User: The target is a protein from the Terrabacteria group that contains a DtxR-type helix-turn-helix domain, and the sequence may cover only one domain of it.

Target sequence: MEMEKKLTESIEDYIETIYLDFSQDNRGVRITDLAQAMGVSKASANDAVKKLKSLGYVEHERYGQIYLTDSGEAMGIKIYEKHCIITKFLNQVLDVSPKVAENDACCIEHIISDETFEKMKAYLKDNE

Starting minibinder, 86 residues long: SDREIREIARILGELARQGRSDADEARALVEKKFGVKINAVDMYIGLRPYRRLRRNNPELKSPSPSVLYSYARQVMKAVEKARREQ

This is the structural model for those sequences.
């Protein structure tokens, strides 16, 4: 469980990073830029990209550019939405400070059940 | 706009050169530059990639321009939201 949770968080963080920071300009990302953005070695970023590719989330093009597949993009959108909603819920509903809310959301977004997330989202909508 | 994103990228680059990553400090600099009040939560969300870089690479003073531009685009989302709500 701890190994699967840790791997899932890492993979989701990579997908989110590729989605938010690079793919929106209709451009791929170079492995060196991805490694810098994630704060890891090039070797570690390469290993993660190989895993993402095996899972069907990214494609690797010639000369080192990495692109999200449709599945990878859908996952990136979902992860980003969870981050935003959880952060806002913690801050607006529970009065958690912005810094703590964002930090906690970074962890919660990877482990929260769909049921819990949808109830948080609905609550924000109804009370806004 | 590309020009506005580049201005934010310059702010992030200067913060990186100084080894700084405080979101409230970054928010104040961006607010002054763009003449808006930015919601603190929106700024923490937008600055998350930059703060991750700083946490993981405390000695990196010159992040690549491509990375800074991408991070600036996320911060620009907070600026755009602030403009709509003003």
């Amino acid at each position: 469980m701890e190994m699967e949770k840790k791997l899932t968080e890492s993979i989701e963080d990579y997908i989110e990073t590729i989605y938010l920071d690079f793919s929106q300009d209709n451009r791929g990302v170079r492995i060196t830029d991805l490694a810098q953005a994630m704060g890891v070695s090039k070797a570690s970023a390469n290993d993660a990209v190989k895993k993402l590719k095996s899972l069907g989330y990214v494609e690797h093009e010639r000369y080192g550019q990495i692109y999200l597949t449709d599945s990878g993009e859908a996952m990136g959108i979902k992860i980003y939405e969870k981050h935003c909603i959880i952060t806002k819920f913690l801050n607006q509903v529970l009065d958690v400070s912005p810094k703590v809310a964002e930090n906690d959301a970074c962890c919660i977004e990877h482990i929260i059940s769909d049921e819990t997330f949808e109830k948080m989202k609905a609550y924000l909508k109804d009370n806004e | 706009s590309d020009r506005e994103i580049r201005e934010i990228a310059r702010i992030l680059g200067e913060l990186a050169r100084q080894g700084r990553s405080d979101a409230d400090e970054a928010r104040a600099l961006v607010e002054k530059k763009f003449g808006v009040k930015i919601n603190a939560v929106d700024m923490y969300i937008g600055l998350r990639p930059y703060r991750r870089l700083r946490r993981n690479n405390p000695e990196l003073k010159s992040p690549s321009p491509s990375v800074l531009y991408s991070y600036a685009r996320q911060v620009m989302k907070a600026v755009e939201k602030a403009r709509r709500e003003q």

What is the site like?

Expert: It is mostly helical and rich in acidic residues. Binder helix 3 runs from a patch around target C84, T87, N91 and P98, past target E102 and E16, toward target M38. The following binder loop and helix 4 cover target residues from L20 to A37. The structures are computed rather than measured, as is every verdict on whether a substitution helps, hurts or leaves binding alone. Each variant is compared with the template, meaning the best design so far.

User: What does R73E do in binder helix 4?

Expert: Binder R73 lies against target D25 and forms a salt bridge with it. The variant scores level with the template, which stays as it is. E73 sits near the like charge of target D25 but pairs with target R27, so the two effects may offset each other. Elsewhere, binder S64 loses its hydrogen bonds to target D33 and Q36, while binder N56 gains one to the backbone of target A37.

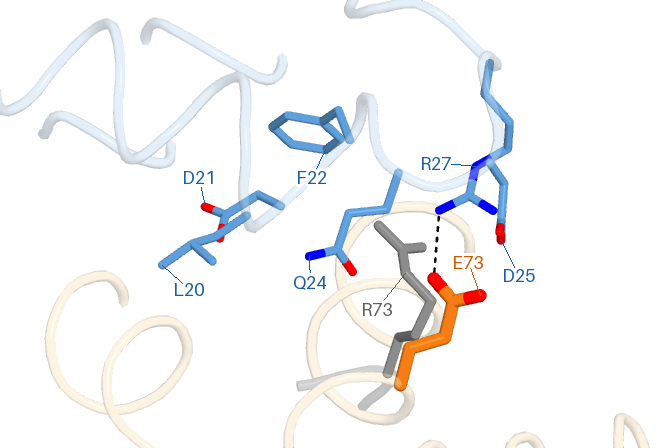
R73E is shown with the old side chain in gray, the new one in orange and target residues, including D25 and R27, in blue. Throughout, dashed lines are the polar contacts of just the one model drawn; a bond that most other predictions lack is treated as absent in the text.

User: And R51A, in helix 3?

Expert: Binder R51 makes a salt bridge with target E102 while lying close to the positive target K99. By the model, binding is about as likely as before, and the template keeps its arginine. Alanine has no lasting contact with the target. Giving up an attraction and a repulsion together may leave little net change.

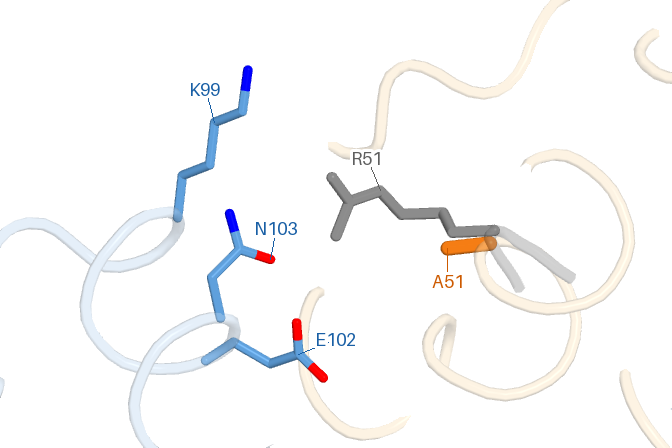
R51A is shown beside target K99, E102 and N103.

User: What about V41A together with Y69A?

Expert: Binder V41, in helix 3, rests on target N91 and P98, and binder Y69, in helix 4, only grazes target D25. The pair scores about the same as the template and is not kept. A41 retains target N91 but not P98, A69 makes no steady contact, and binder S64 loses its backbone hydrogen bond to target Q36. Neither larger side chain seems essential here, although one substitution could mask the other.

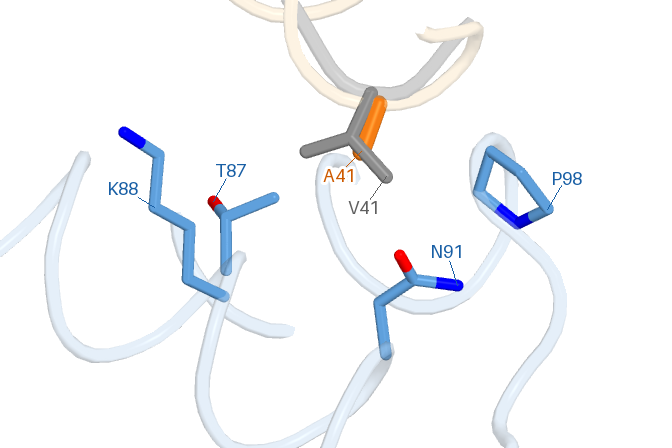
V41A is shown with target T87, K88, N91 and P98.

User: How does R48H fare?

Expert: Binder R48, in helix 3, forms salt bridges with target E16, E102 and E109, hydrogen-bonds to target H83 and touches target C106. This variant scores above the template and replaces it. H48 sits against target H83 and E102 and hydrogen-bonds to the latter. The contacts alone do not explain why losing salt bridges helps. Possibly the long, charged arginine costs more to confine and strip of water than those pairings repay.

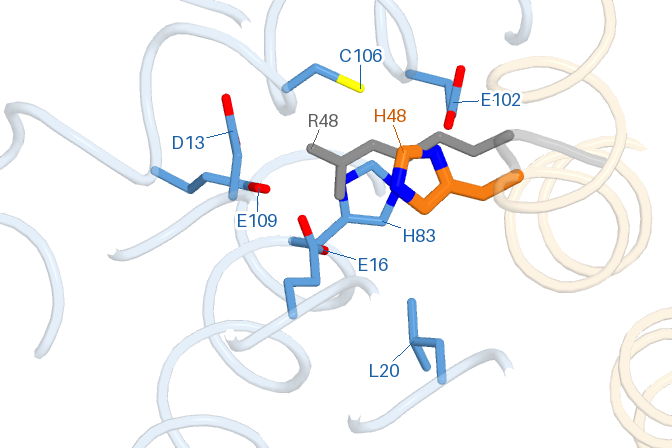
R48H is shown among target E16, H83, E102, C106 and E109.

User: What happens with V41W plus D42K?

Expert: Binder V41 touches target N91 and P98, and its helix 3 neighbor D42 brushes target K88. The model makes this variant far less likely to bind, so both substitutions are dropped. W41 spreads across target T87, K88, N91, Q92 and P98, while K42 finds no steady partner. Tryptophan may be too bulky despite its wider contact, or a positive charge may be unwelcome near target K88. The pair cannot separate these explanations.

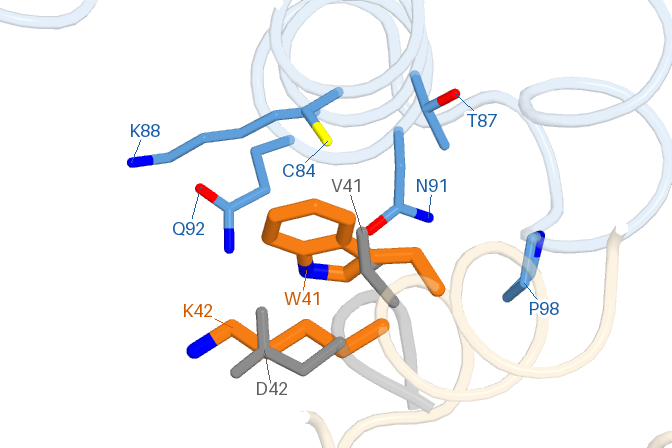
V41W and D42K are shown near target T87, K88, N91, Q92 and P98.

User: And V41S on its own?

Expert: This replaces the same valine against target N91 and P98. It scores below the template and is set aside. Serine touches only target N91. Alanine also gives up target P98, with no evident cost in its paired variant on the earlier template, so serine's polarity or weaker helix preference may matter more than the missing contact.

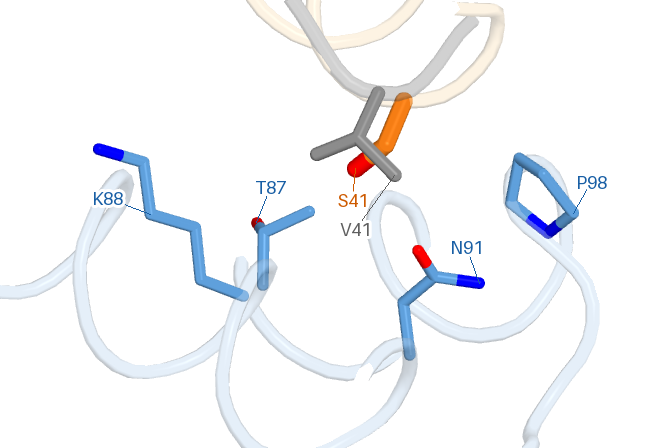
V41S is shown facing target N91 and P98.

User: What does V41Y give?

Expert: Again the starting point is valine lying on target N91 and P98. The variant falls far below the template, and valine stays. Tyrosine contacts target T87, K88 and N91 and hydrogen-bonds to the backbone of target C84, but both it and binder A40 are now off target P98. A large ring probably disturbs how this end of helix 3 sits, which would also fit the tryptophan result.

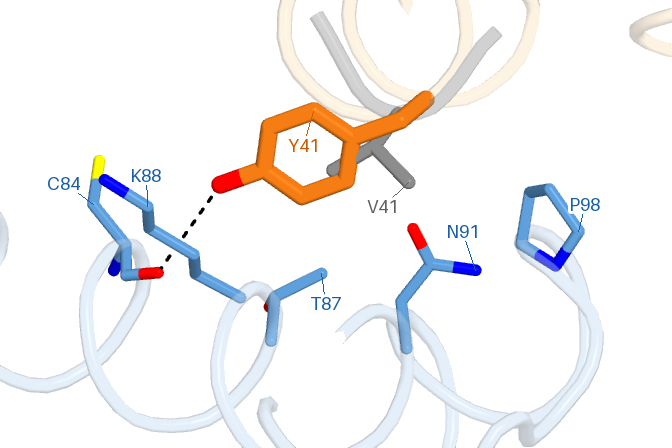
V41Y is shown with target C84, T87, K88, N91 and P98.

User: How about L53M with S70G?

Expert: Binder L53, in helix 3, leans on target Q36. Binder S70, in helix 4, touches target D21 and hydrogen-bonds to its backbone. By the model the variant is more likely to bind, and it becomes the template.

M53 lies against target A37, and G70 only skims target D21 and R27. Binder H48 gains a hydrogen bond to target E16, and binder R52 gains contact with target D13. Binder N57 trades a hydrogen bond to the target Q36 backbone for contact with target G39, and binder N56 loses its packing against target M38. The helices may settle into a better position, but neither substitution can be credited alone.

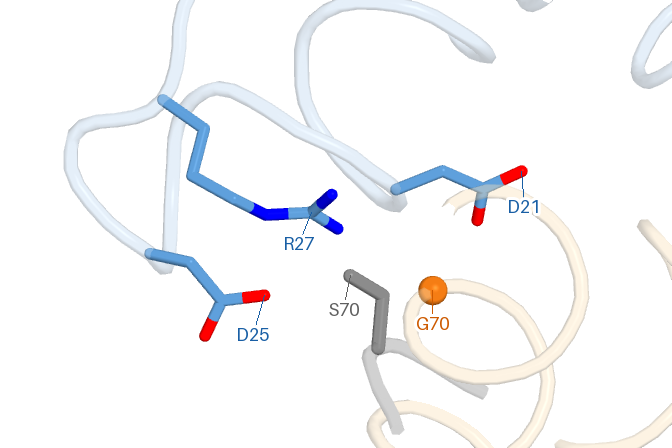
S70G is shown beside target D21, D25 and R27.

User: What is the effect of S66A?

Expert: Binder S66, in helix 4, hydrogen-bonds to target R27. The variant scores much like the template, so serine remains. Alanine has only glancing contact with target F22, R27 and D33. The hydrogen bond appears to add little, perhaps because water can satisfy the same groups.

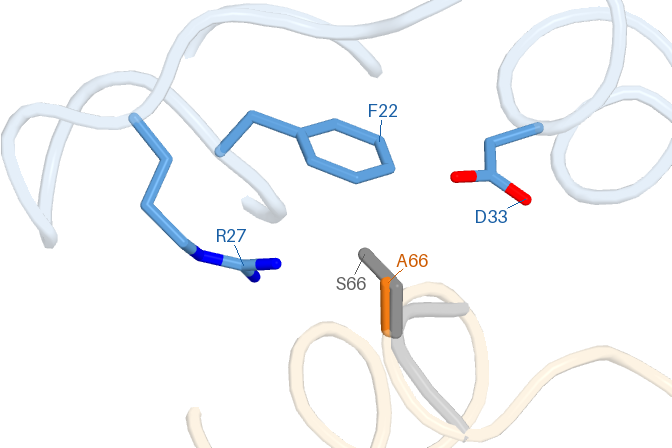
S66A is shown with target F22, R27 and D33.

User: What does R73E do on the current template?

Expert: Binder R73 still lies on target D25 and forms its salt bridge. This time the variant scores below the template and is rejected. E73 touches target Q24 and sits near the negative D25, without the pairing to target R27 seen earlier. Binder Q74 and K77 lose hydrogen bonds to target Q24, as does binder Y71 to the target A37 backbone. The repulsion now seems uncompensated, which suggests that a substitution's cost depends on the design around it.

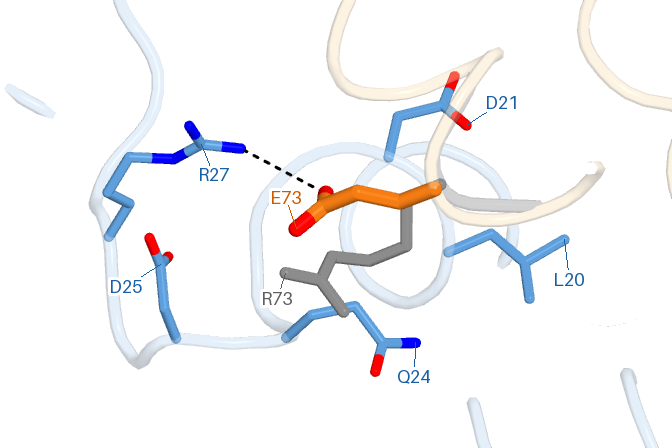
R73E is shown near target Q24, D25 and R27.

User: And I45R combined with S64N?

Expert: Binder I45, in helix 3, sits against target C84 and T87. Binder S64, in the loop, hydrogen-bonds to target D33 and, through its own backbone, to target Q36. The variant is far less likely to bind, by the model, and is discarded. Its placement on the target is too uncertain to describe new contacts. A long, charged side chain in place of a packed isoleucine is a plausible cause, though S64N may contribute.

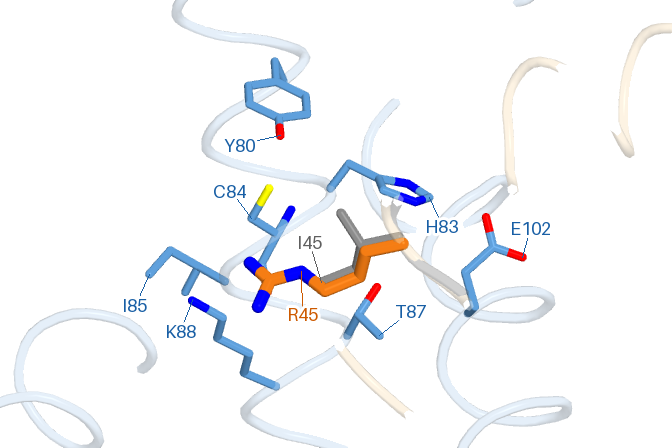
I45R is shown near target H83, C84, T87 and K88, with the variant laid onto the earlier design's pose.

User: What about R52S and K77N together?

Expert: Binder R52, in helix 3, forms salt bridges with target D13 and E16 and hydrogen-bonds to target T17. Binder K77, in helix 4, hydrogen-bonds to target Q24. Together the substitutions score below the template and are not carried forward. S52 has no steady partner, and N77 hardly reaches target Q24. Binder H48 also loses its bond to target E16, and binder V67 and Y71 lose interactions with target A37. Removing the arginine's network probably hurts, but its share is not isolated.

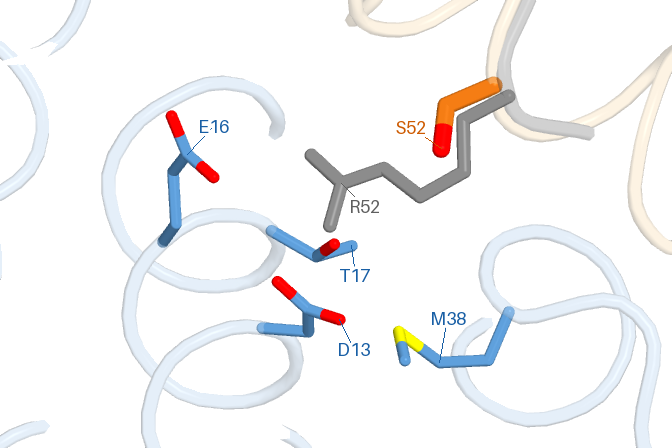
R52S is shown with target D13, E16, T17 and M38.

User: How does R52K with M53R compare?

Expert: Binder R52 engages target D13, E16 and T17, while binder M53 rests on target A37. This pair scores far below the template, which is retained. K52 keeps the salt bridges but not the bond to target T17. R53 still touches target A37 and adds a salt bridge to target D21, yet binder N56 comes away from target M38 and G39. Charge pairing evidently does not ensure a good fit. Lysine may lack the needed hydrogen-bonding geometry, or R53 may displace the end of helix 3.

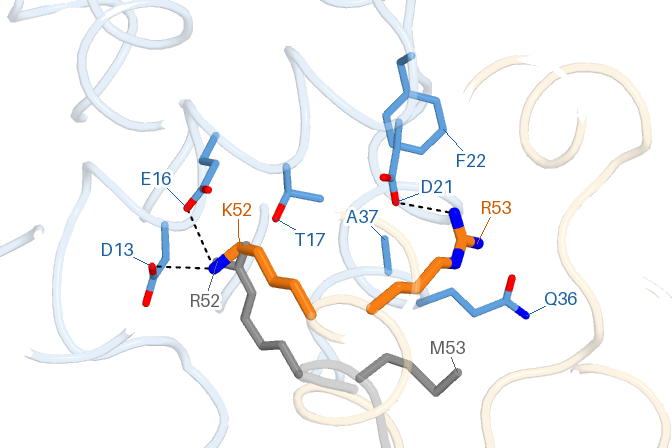
R52K and M53R are shown among target D13, E16, T17, D21 and A37.

User: What does L60A do in the binder's loop?

Expert: Binder L60 lies against target Q36. With alanine there, the design scores above the template and takes its place. A60 has no steady target contact, but binder P49 now meets target D21, binder M53 reaches target M38, and the backbone of binder S66 hydrogen-bonds to target R27. Trimming the leucine may let the flanking helices settle closer.

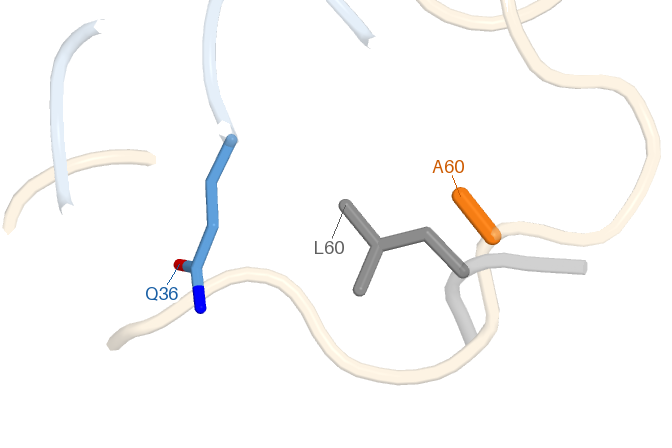
L60A is shown beside target Q36.

User: And N56R?

Expert: Binder N56, at the end of helix 3, hydrogen-bonds to the backbone of target M38 and touches target G39. The model finds binding about equally likely, so asparagine stays. Arginine contacts target E9, D13, M38 and G39 and forms a salt bridge with D13. Those gains may just balance the lost backbone bond and the cost of ordering a flexible side chain.

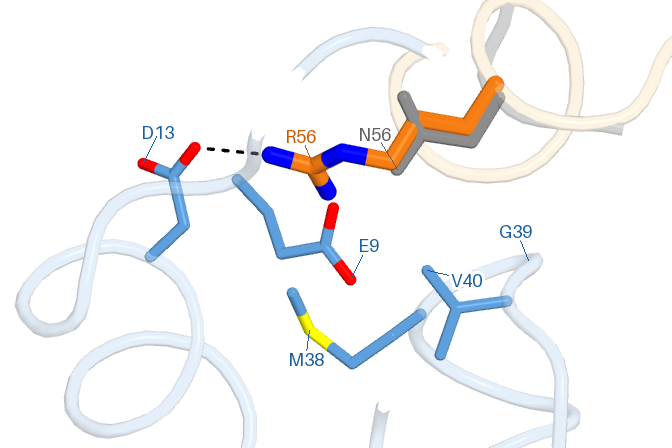
N56R is shown with target E9, D13, M38 and G39.

User: How does Q74R turn out?

Expert: Binder Q74, in helix 4, rests on target L20 and hydrogen-bonds to its backbone and to target Q24. The variant is less likely to bind, by the model, and glutamine is kept. R74 still touches target L20 but bonds to target Y80 instead. Binder K77 loses its bond to target Q24, and binder S66 its backbone bond to target R27. Glutamine's shorter reach and ability to both donate and accept hydrogen bonds probably suit this spot.

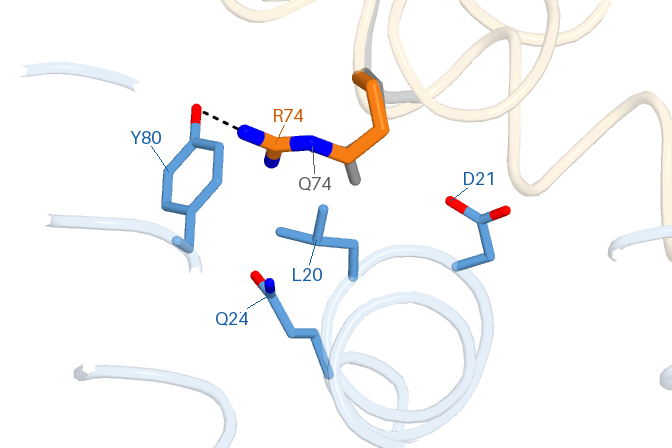
Q74R is shown near target L20, Q24 and Y80.

User: What about Y71F?

Expert: Binder Y71, in helix 4, lies on target A37 and hydrogen-bonds to its backbone. Phenylalanine scores on a par with the template and is not adopted. Its ring touches target D21 and A37, while binder M53 loses contact with target M38. The tyrosine hydroxyl seems dispensable when the ring remains.

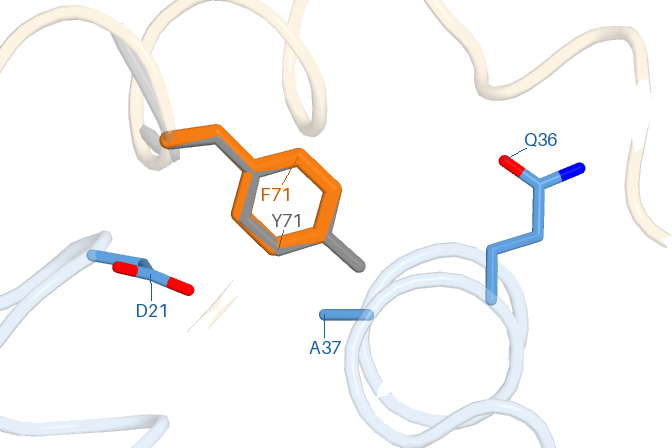
Y71F is shown with target D21, Q36 and A37.

User: What happens with I45K?

Expert: In this template, binder I45 nestles against target C84, T87 and K88. Lysine scores below it, so isoleucine stays. K45 keeps only target C84, and binder H48 no longer packs against target E102. A branched, nonpolar side chain probably covers this patch better than a positive one near target K88, a reading consistent with the variant containing I45R.

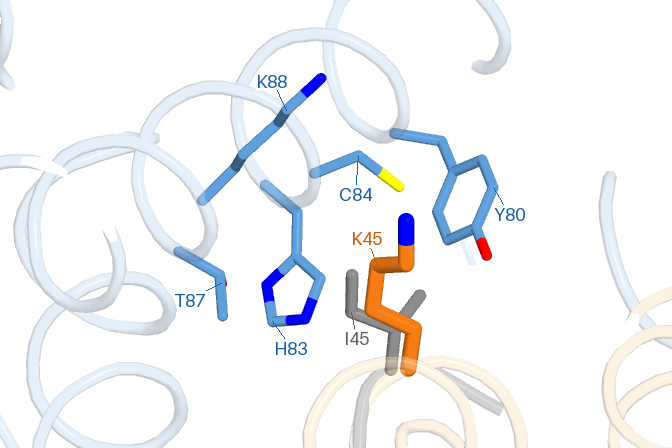
I45K is shown facing target C84, T87 and K88.

User: And H48S?

Expert: Binder H48 hydrogen-bonds to target E16 and E102 and lies against target H83 and E102. The predicted likelihood of binding is essentially unchanged, and histidine remains. Serine keeps just the hydrogen bond to target E102. The earlier gain at this position may therefore owe more to removing arginine than to anything particular about histidine.

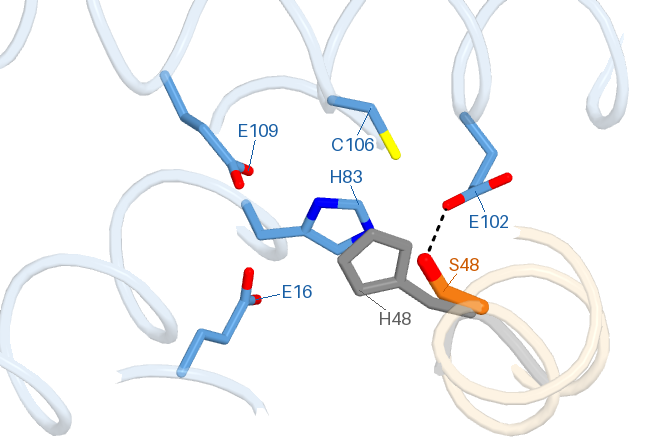
H48S is shown with target E16, H83 and E102.

User: Which design is best overall?

Expert: The template carrying R48H, L53M, L60A and S70G. It scores far above the starting design, and its interface is predicted with confidence.

Final sequence: SDREIREIARILGELARQGRSDADEARALVEKKFGVKINAVDMYIGLHPYRRMRRNNPEAKSPSPSVLYGYARQVMKAVEKARREQ

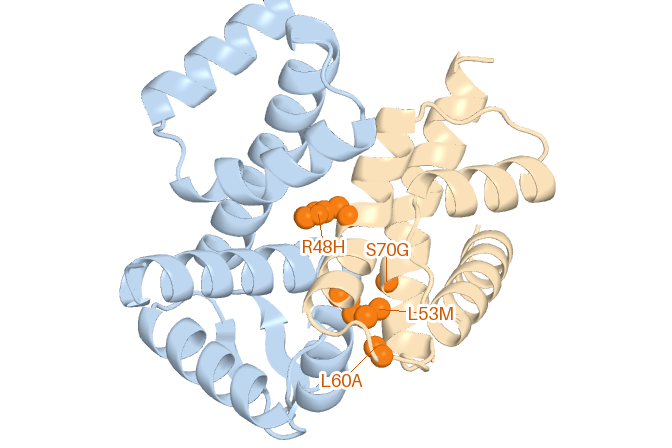
The whole final complex is shown with the target in pale blue, the binder in pale orange and the side chains that differ from the start as orange spheres.

User: So what does this target want from a binder?

Expert: On helix 3, the predictions favor a small nonpolar residue at binder position 41, facing target N91 and P98, and isoleucine at 45, against target C84 and T87. They favor histidine or serine over arginine at 48, despite the acidic surroundings. They also support arginine at 52, reaching target D13, E16 and T17, and methionine at 53 alongside glycine at 70, though that evidence comes only from paired substitutions.

In the binder's loop and helix 4, they favor alanine over leucine at 60, arginine at 73 opposite target D25, and glutamine at 74 against target L20 and Q24. Either tyrosine or phenylalanine serves at binder position 71, and positions 51, 56 and 66 tolerate the substitutions tried.

The choices to avoid in the binder are large aromatic rings or serine at 41, positive charge at 45, R52K combined with M53R, glutamate at 73 and arginine at 74. Across these variants, predicted binding seems to depend more on side chains that fit their space than on added contacts or salt bridges.